Engineer: The target is an SMI1/KNR4 family protein from Bacillaceae.

Target sequence: MSFNEIEEKLKDFEIEIFSEKDHVKEEIEEIEKKYKIKLPDDYKQFLLKYGASMICDDDVFYKSLEQDTWSEDEFQVVEFFYGLEETELDLDIQDKIDSYSERFPEGIIPIASSPFGNEICLQAKGDNIGKIYFWDHEYRKSEGDFFLVANTFTDFIKSLVKKL

Starting binder sequence: SRRERRRRARELVAEFVERNRDRVESADIRMGEDDLTIRLRMRDSGRTVELRVPLRYFDDSAPERIHRSILLAALLADAR

Predicted complex (target, then binder):
């Protein structure tokens, strides 16, 4: 079960969860209907248990499969994971989907933040469901651009490492 | 106003440094036309890192989110 692999990897880190309510799978099904998307099972399970959270460790990085050709730095960070409720940190995934509805291609949704307004996104429609992308809001003049991070959410989480 | 933005930015960055004294020795800001440049003296490495923050992000985001962004971006830059 790939969610077990996610939970095993997350044991390497201190996680703070900001969510105050218990959530149920039906809430995610309503989101899928509302936005006409399909979320992969590993991400849905993560969303229910770890939604609206952060990795408290500040030395945790990941390396994307694709990288910006102007950067020598192959590593990136995850700021906050989005979740299923409004928080003071503005981590409600529906609010985020709505805020990017006119900027993102159809079926791509933000699932986590990166510093200074960049986004980590998931493909939720079409042939590449489950692929994870980094969106650089300043890469292109008007819309930003997407760089492939990982082929699945599970692979993305497993790519997180502490850098000493 | 531009002066009010600068004052707010200085206050926010000063609070960031106060909360993160174990990682950051000092900071300086310079406000451009559409971005804010934050220069940070990192305590462990002694290096100065430079961050560019879009002004709209700085204006639109809660202080706690901005502080986390500054910290993570600075540590990433310092690790390079």
């Amino acid at each position: 079960m790939s969610f077990n692999e996610i939970e095993e990897k997350l044991k390497d880190f201190e996680i703070e969860i900001f969510s105050e309510k218990d959530h149920v799978k039906e809430e995610i099904e309503e989101i899928e209907k509302k936005y006409k998307i399909k979320l992969p099972d590993d991400y849905k399970q993560f969303l229910l248990k770890y939604g609206a959270s952060m990795i408290c460790d500040d030395d945790v990085f990941y390396k994307s499969l694709e990288q910006d050709t102007w950067s020598e730095d192959e590593f990136q960070v995850v700021e906050f994971f989005y979740g299923l409720e409004e928080t003071e940190l503005d981590l409600d995934i529906q609010d985020k989907i709505d805020s990017y509805s006119e900027r993102f291609p159809e079926g791509i949704i933000p699932i986590a933040s990166s510093p200074f307004g960049n986004e980590i996104c998931l493909q939720a429609k079409g042939d590449n469901i489950g692929k994870i992308y980094f969106w650089d809001h300043e890469y292109r003049k008007s819309e930003g651009d997407f760089f492939l991070v990982a082929n699945t959410f599970t692979d993305f989480i497993k790519s997180l490492v502490k850098k000493l | 106003s531009r002066r009010e933005r600068r004052r707010r930015a200085r206050e926010l960055v000063a609070e960031f440094v106060e909360r993160n004294r174990d990682r950051v020795e000092s900071a300086d800001i310079r406000m451009g036309e559409d971005d804010l440049t934050i220069r940070l003296r990192m305590r462990d490495s002694g290096r100065t890192v430079e961050l560019r923050v879009p002004l709209r992000y700085f204006d639109d985001s809660a202080p706690e989110r901005i502080h986390r962004s500054i910290l993570l971006a600075a540590l990433l830059a310092d690790a390079r």

Analyst: All the structures and binding effects discussed here are predicted by computation rather than measured.

Engineer: The first step makes Arg56→His and Ala73→Ser in the binder. Arg56, in helix 2, grazes target His137, and Ala73, in helix 3, rests against target Phe116. What happens?

Analyst: The pair is computed to be unfavorable, so the starting design remains the incumbent. His56 hydrogen-bonds to target Glu138, and Ser73 still meets Phe116. A hydroxyl may be costly to bury against that aromatic ring, though neither substitution is tested alone.

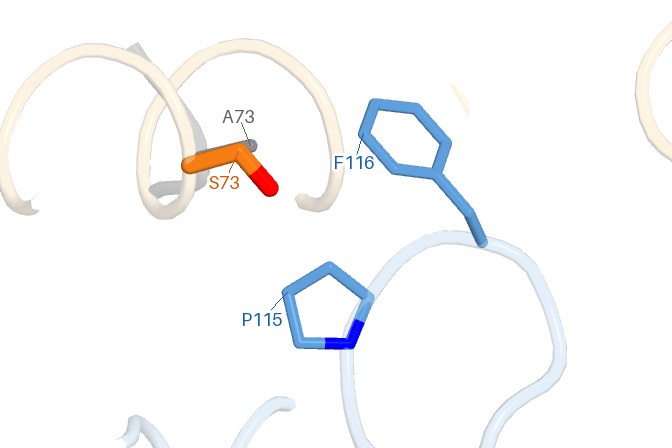
Ala73→Ser beside target Pro115 and Phe116, with the old side chain gray, the new one orange and target residues blue. Each close-up shows one of several predicted models, with close polar atoms joined by dashes; only those that persist from model to model count as bonds in the text.

Engineer: Next come Arg23→Lys, Arg56→Asp and Ser69→Asn. Arg23, in a loop, forms a salt bridge with target Asp58, and Arg56 grazes target His137. Ser69, in helix 3, lies against target Pro115 and Phe116, hydrogen-bonding to target Glu79 and the Phe116 backbone.

Analyst: This set is computed to be favorable, and all three substitutions enter the incumbent. Lys23 has no stable contact, while Asp56 hydrogen-bonds to His137 despite the nearby negative charge of target Glu138. Asn69 keeps serine's partners, although its own backbone no longer bonds to Glu79. Its longer amide may reach those partners more comfortably, but the credit belongs to the set.

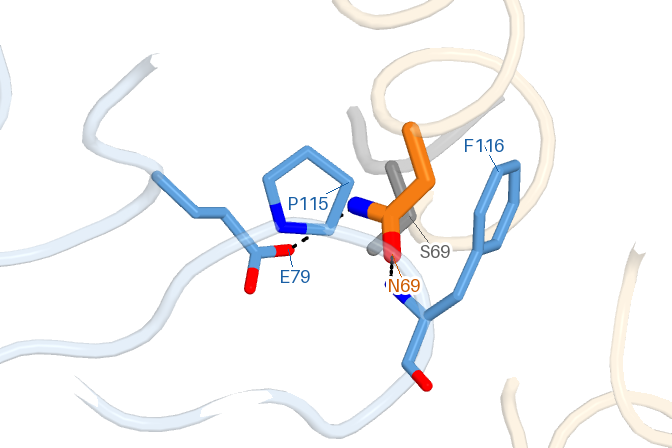
Ser69→Asn with target Glu79, Pro115 and Phe116.

Engineer: What about Tyr57→Phe? This helix 2 tyrosine sits against target Phe116 and Gly117.

Analyst: It is computed to be neutral, and the incumbent stays. Phe57 keeps the Phe116 contact and loses Gly117, suggesting that the hydroxyl contributes little.

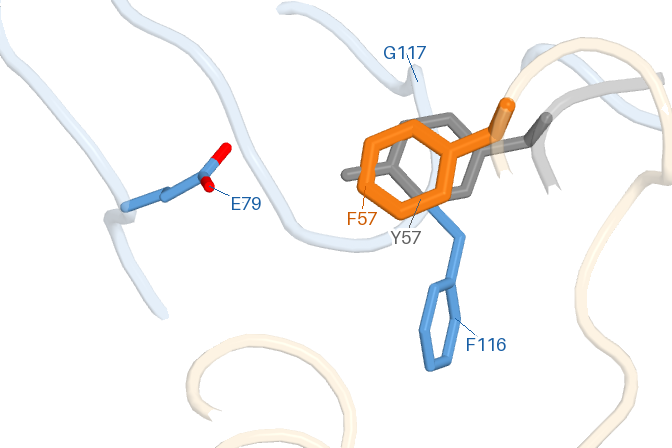
Tyr57→Phe near target Glu79, Phe116 and Gly117.

Engineer: Now take Tyr57→Trp with Leu76→Lys. Tyr57 touches target Phe116 and Gly117, while Leu76, in helix 3, touches target Phe61, Phe75 and Gln76.

Analyst: Together they are computed to be favorable, and both are carried forward. Trp57 keeps both contacts. Lys76 retains leucine's partners and adds target Asp73 and Val77. Elsewhere, binder Lys23 gains a salt bridge to target Asp58, and binder Arg80 loses its bridge to Asp73. The broader indole ring may cover Phe116 better, but its effect cannot be separated from lysine's.

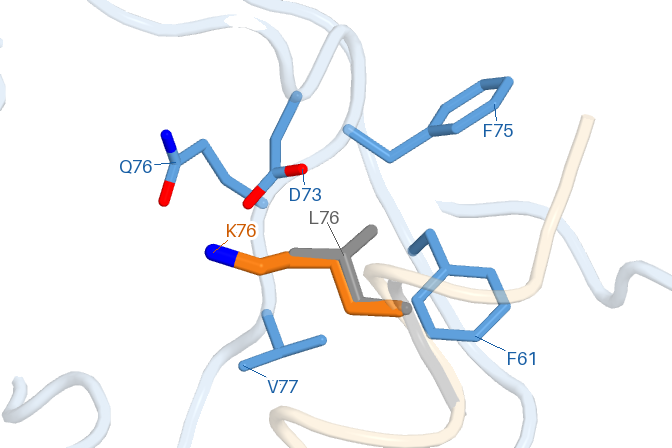
Leu76→Lys among target Phe61, Asp73, Phe75, Gln76 and Val77.

Engineer: How do Pro54→Met, Arg65→Asp and Lys76→Leu fare? Pro54, in strand 3, contacts target Phe116, His137 and Glu138. Arg65, in helix 3, forms a salt bridge with target Glu79, and Lys76 covers the patch around target Phe61 and Phe75.

Analyst: They are computed to be strongly unfavorable and are dropped. No reliable bound arrangement emerges, so new contacts are unknown. One plausible cause is that Asp65 replaces attraction to Glu79 with repulsion.

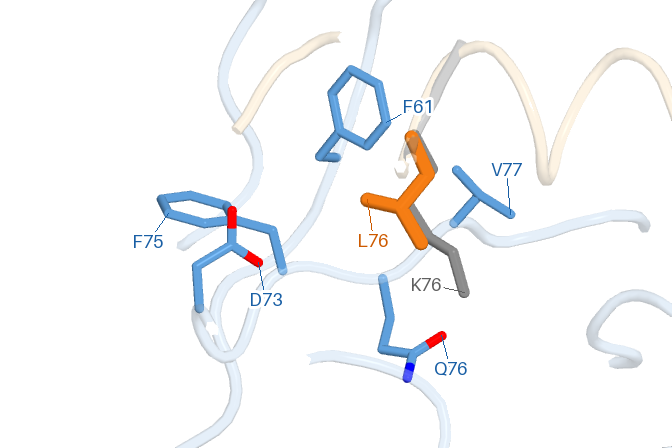
Lys76→Leu with target Phe61, Asp73, Phe75, Gln76 and Val77.

Engineer: Another step combines Trp57→Ile, Asn69→Leu and Lys76→His. On the target, Trp57 meets Phe116 and Gly117, Asn69 bonds to Glu79 and the Phe116 backbone, and Lys76 lies over the Phe61 patch.

Analyst: The combination is computed to be highly unfavorable, leaving the incumbent in place. The binder cannot be positioned with confidence. Leucine's side chain cannot supply asparagine's hydrogen bonds, and isoleucine offers less surface than tryptophan, so several losses may add up.

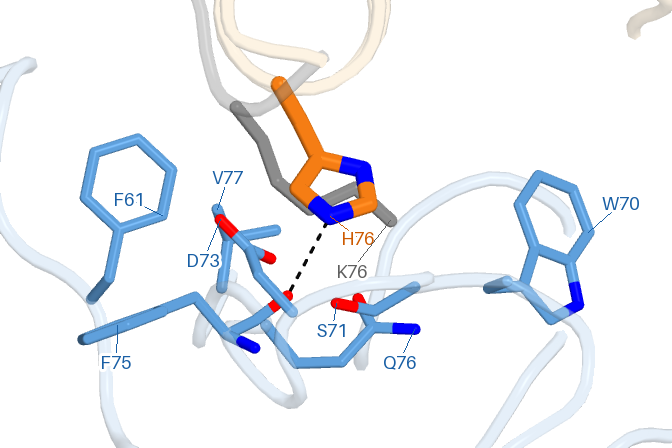
Lys76→His amid target Phe61, Trp70, Ser71, Asp73, Phe75, Gln76 and Val77.

Engineer: And Ile70→Gln alone? Ile70, in helix 3, leans on target Phe116.

Analyst: That substitution is computed to be strongly unfavorable, so Ile70 stays. There is no dependable model of the complex. A polar amide probably disrupts the hydrophobic packing around Phe116, and it could also unsettle the binder's own core.

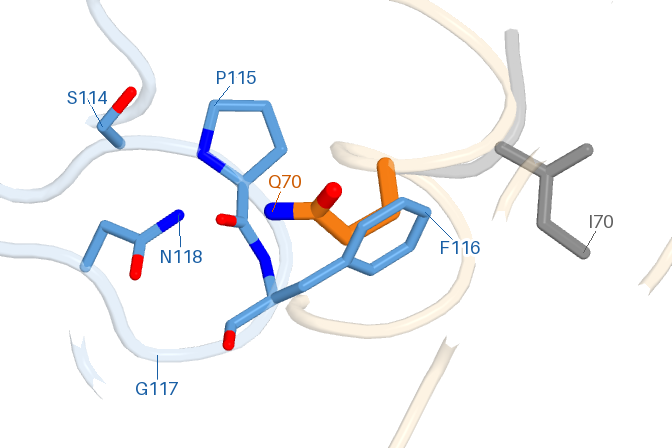
Ile70→Gln laid onto the earlier design's pose, with target Ser114, Pro115, Phe116, Gly117 and Asn118.

Engineer: Consider Leu71→Ala and Leu75→Met. Both helix 3 leucines contact target Asp58.

Analyst: The result is computed to be unfavorable, and neither is kept. Ala71 has no lasting contact, while Met75 only brushes target Asp58, Asp59 and Phe61. Binder Arg68 also loses its hydrogen bond to the backbone of target Ile55. Looser packing on the Asp58 loop may outweigh a new salt bridge from binder Arg80 to target Glu72.

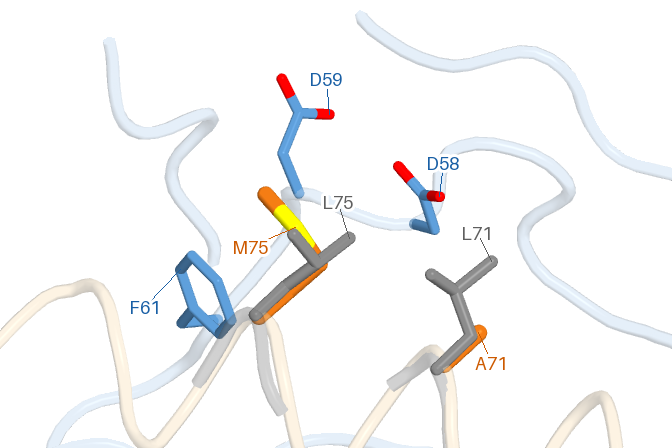
Leu75→Met and Leu71→Ala beside target Asp58, Asp59 and Phe61.

Engineer: What does Ala73→Ile do, where alanine's methyl group meets target Phe116?

Analyst: It is computed to be unfavorable, so alanine remains. Ile73 reaches target Pro115 as well as Phe116, but binder Lys23 and Leu71 both lose target Asp58. The bulkier, branched side chain may shift the helix, gaining a local contact at the expense of others.

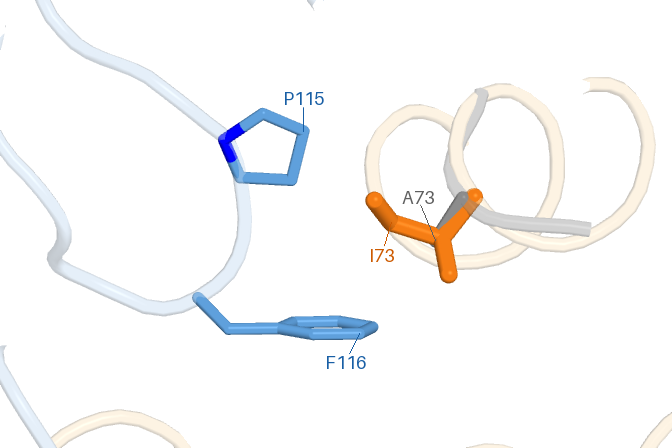
Ala73→Ile against target Pro115 and Phe116.

Engineer: Next are Val53→Ile, Asn69→Ala and Leu72→Arg. Val53, in strand 3, touches target Phe116. Asn69 bonds to target Glu79 and the Phe116 backbone, and Leu72, in helix 3, contacts target Asp58 and Pro115.

Analyst: This trio is computed to be very unfavorable and is discarded. No trustworthy placement is found. Alanine removes the hydrogen-bonding amide, and arginine may bury a charge where leucine fits, but their shares of the effect are unresolved.

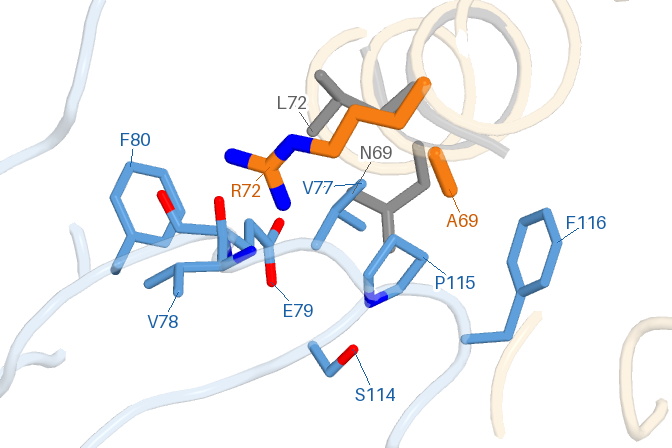
Leu72→Arg and Asn69→Ala laid onto the earlier design's pose, near target Val77, Glu79, Pro115 and Phe116.

Engineer: How about Lys76→Ala? The lysine touches target Phe61, Asp73, Phe75, Gln76 and Val77.

Analyst: Alanine is computed to be favorable and joins the incumbent. It contacts only Phe61 and Phe75, and binder Leu72 loses target Pro115, so the contacts alone do not explain the gain. Perhaps a small, helix-favoring residue meets these rings without the cost of confining a flexible, charged chain.

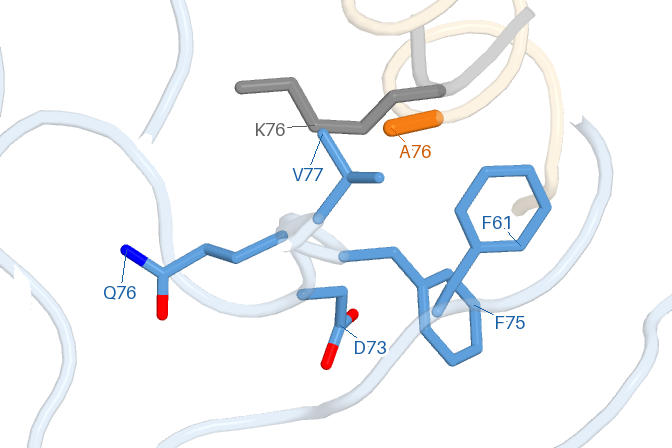
Lys76→Ala with target Phe61, Asp73, Phe75, Gln76 and Val77.

Engineer: Then come Arg52→Gly and Asp56→Glu. Arg52, in strand 3, skims target Phe116 and Glu138, and Asp56 now only grazes target His137.

Analyst: Their effect is computed to be negligible, and the incumbent is unchanged. Gly52 brushes Phe116, while Glu56 has no consistent partner. Both positions appear peripheral to the interface.

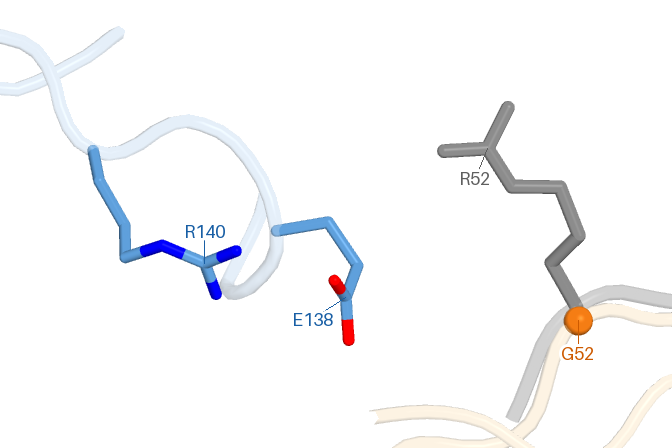
Arg52→Gly near target Glu138 and Arg140.

Engineer: What follows from Lys23→Asn, Leu51→Asn and Arg65→Met? Lys23 and Arg65 form salt bridges with target Asp58 and Glu79, respectively. Leu51, in strand 3, rests on target Phe116.

Analyst: The step is computed to be strongly unfavorable and is not adopted. Both bridges disappear, Met65 contacts target Phe80 instead, and binder Trp57 loses target Gly117. Asn51 still meets Phe116. Lost charge pairing and a polar group beside that ring could both contribute.

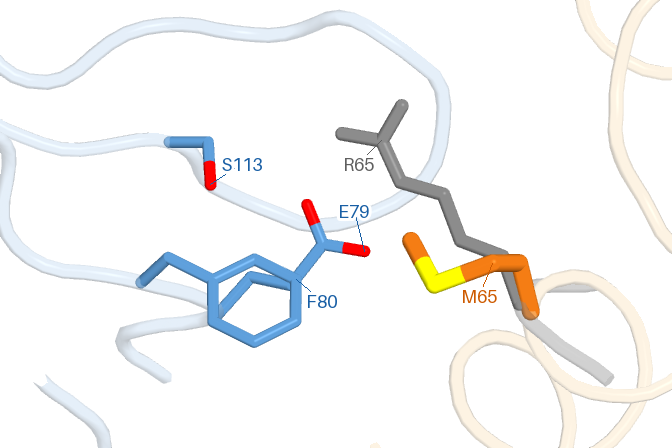
Arg65→Met with target Glu79, Phe80 and Ser113.

Engineer: Leu51→Tyr, Val53→Ala and Ala73→Gly all alter residues that touch target Phe116. What is predicted?

Analyst: Collectively they are computed to be highly unfavorable, so the incumbent holds. The binding geometry is too uncertain to assign contacts. Tyrosine may crowd the pocket around Phe116, the smaller residues may leave gaps, and glycine may weaken the helix.

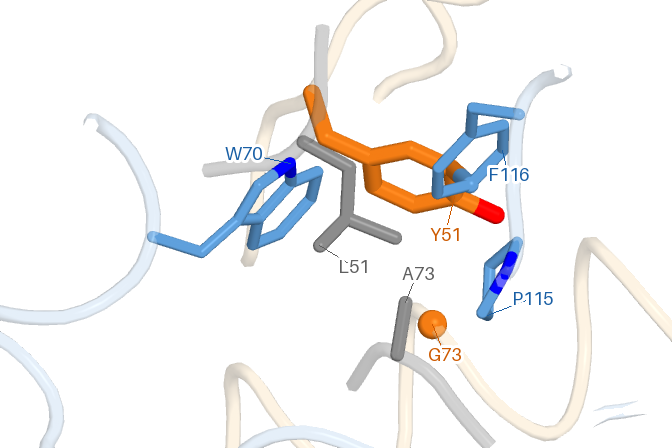
Leu51→Tyr and Ala73→Gly near target Trp70, Pro115 and Phe116.

Engineer: Take Trp57→Ser, Asn69→Val and Ala79→Trp. Trp57 covers target Phe116 and Gly117, Asn69 bonds to target Glu79 and the Phe116 backbone, and Ala79, in helix 3, meets target Phe61 and Phe75.

Analyst: These are computed to be very unfavorable, and none is retained. Ser57 hardly reaches Phe116, and Val69 keeps its neighbors without the hydrogen bonds. Trp79 adds target Val161 and Lys163, but any benefit apparently falls short of the losses.

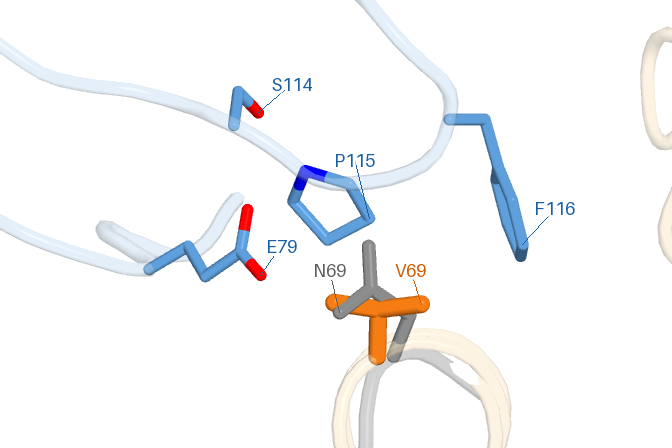
Asn69→Val beside target Glu79, Ser114, Pro115 and Phe116.

Engineer: What about Ala76→Pro, where alanine touches target Phe61 and Phe75?

Analyst: Proline is computed to be strongly unfavorable, and Ala76 stays. Pro76 still touches both rings, but binder Ala79 loses them, and binder Lys23 loses its bridge to target Asp58. Lacking a backbone amide hydrogen, proline probably distorts the end of helix 3.

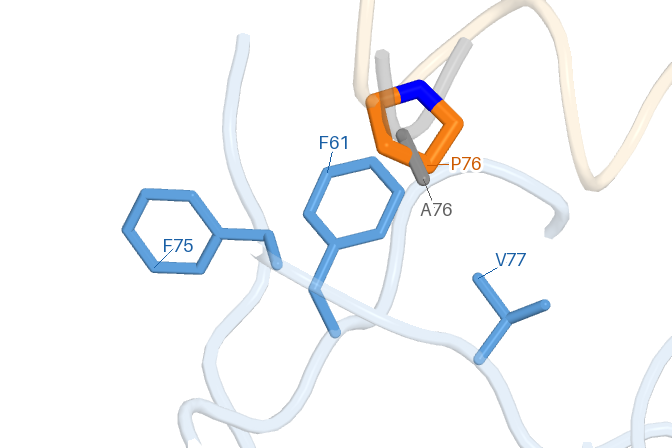
Ala76→Pro with target Phe61, Phe75 and Val77.

Engineer: And Asn69→Met? The asparagine lies against target Pro115 and Phe116, bonding to target Glu79 and the Phe116 backbone.

Analyst: On its own, this is computed to be highly unfavorable, so Asn69 remains. Met69 touches all three residues but makes neither hydrogen bond. Binder Arg68 also loses its bond to the Glu79 backbone, and binder Trp57 and Ala79 each lose a contact. The site seems to need a compact polar group, consistent with the steps containing leucine, alanine or valine here.

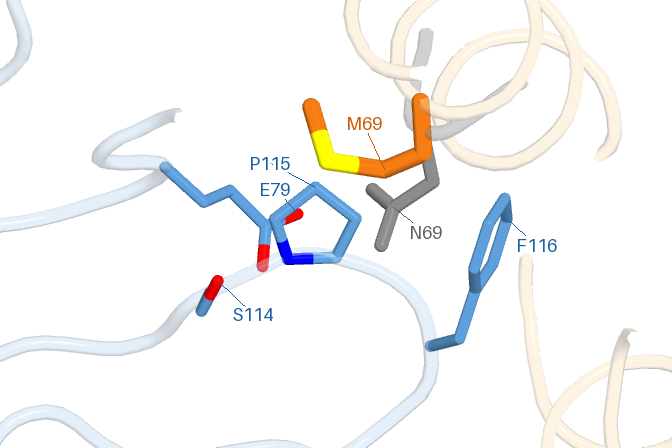
Asn69→Met among target Glu79, Ser114, Pro115 and Phe116.

Engineer: How do Leu51→Met and Val53→Ile compare with the incumbent? Both original residues contact target Phe116.

Analyst: The pair is computed to be neutral and is not carried forward. Both replacements keep that contact, suggesting that this side of the pocket tolerates modest hydrophobic exchanges.

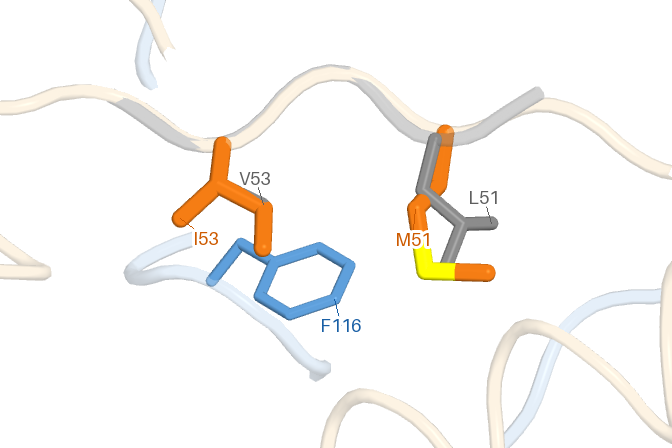
Leu51→Met and Val53→Ile around target Phe116.

Engineer: Which design is best overall, and what does this target want from a binder?

Analyst: The best carries Arg23→Lys, Arg56→Asp, Tyr57→Trp, Ser69→Asn and Leu76→Ala. It is computed to be far more favorable than the start, with a confidently predicted interface.

Final binder sequence: SRRERRRRARELVAEFVERNRDKVESADIRMGEDDLTIRLRMRDSGRTVELRVPLDWFDDSAPERIHRNILLAALAADAR

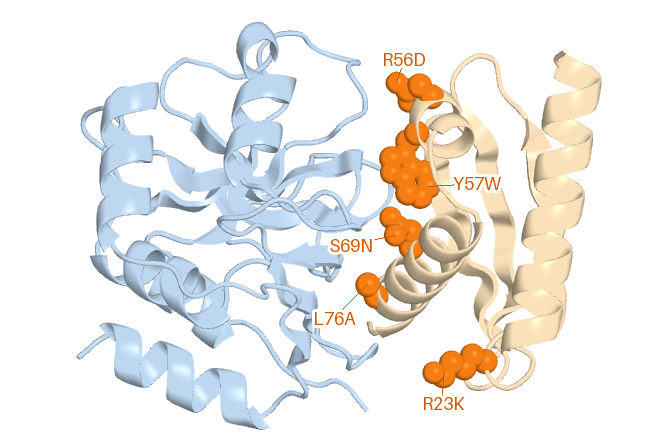
The whole final complex, with the target pale blue, the binder pale orange and side chains that differ from the start as orange spheres.

Analyst: The predictions favor a hydrophobic pocket around target Phe116, built from aliphatic residues at binder positions 51, 53 and 70, an aromatic ring at 57 and a small alanine at 73. Beside it, they favor binder Asn69, hydrogen-bonding to target Glu79 and the Phe116 backbone, and farther along the helix, binder Ala76 against target Phe61 and Phe75.

Positive charges at binder positions 65 and 23 complement target Glu79 and Asp58, and binder leucines 71, 72 and 75 line the Asp58 loop, though the evidence for these comes from combined substitutions. Binder positions 52 and 56 appear more permissive.

The clearest things to avoid in the binder are a nonpolar residue at 69, a polar one at 70, extra bulk at 73 and proline at 76. Predicted binding here depends more on suitable size and chemistry than on touching additional target residues.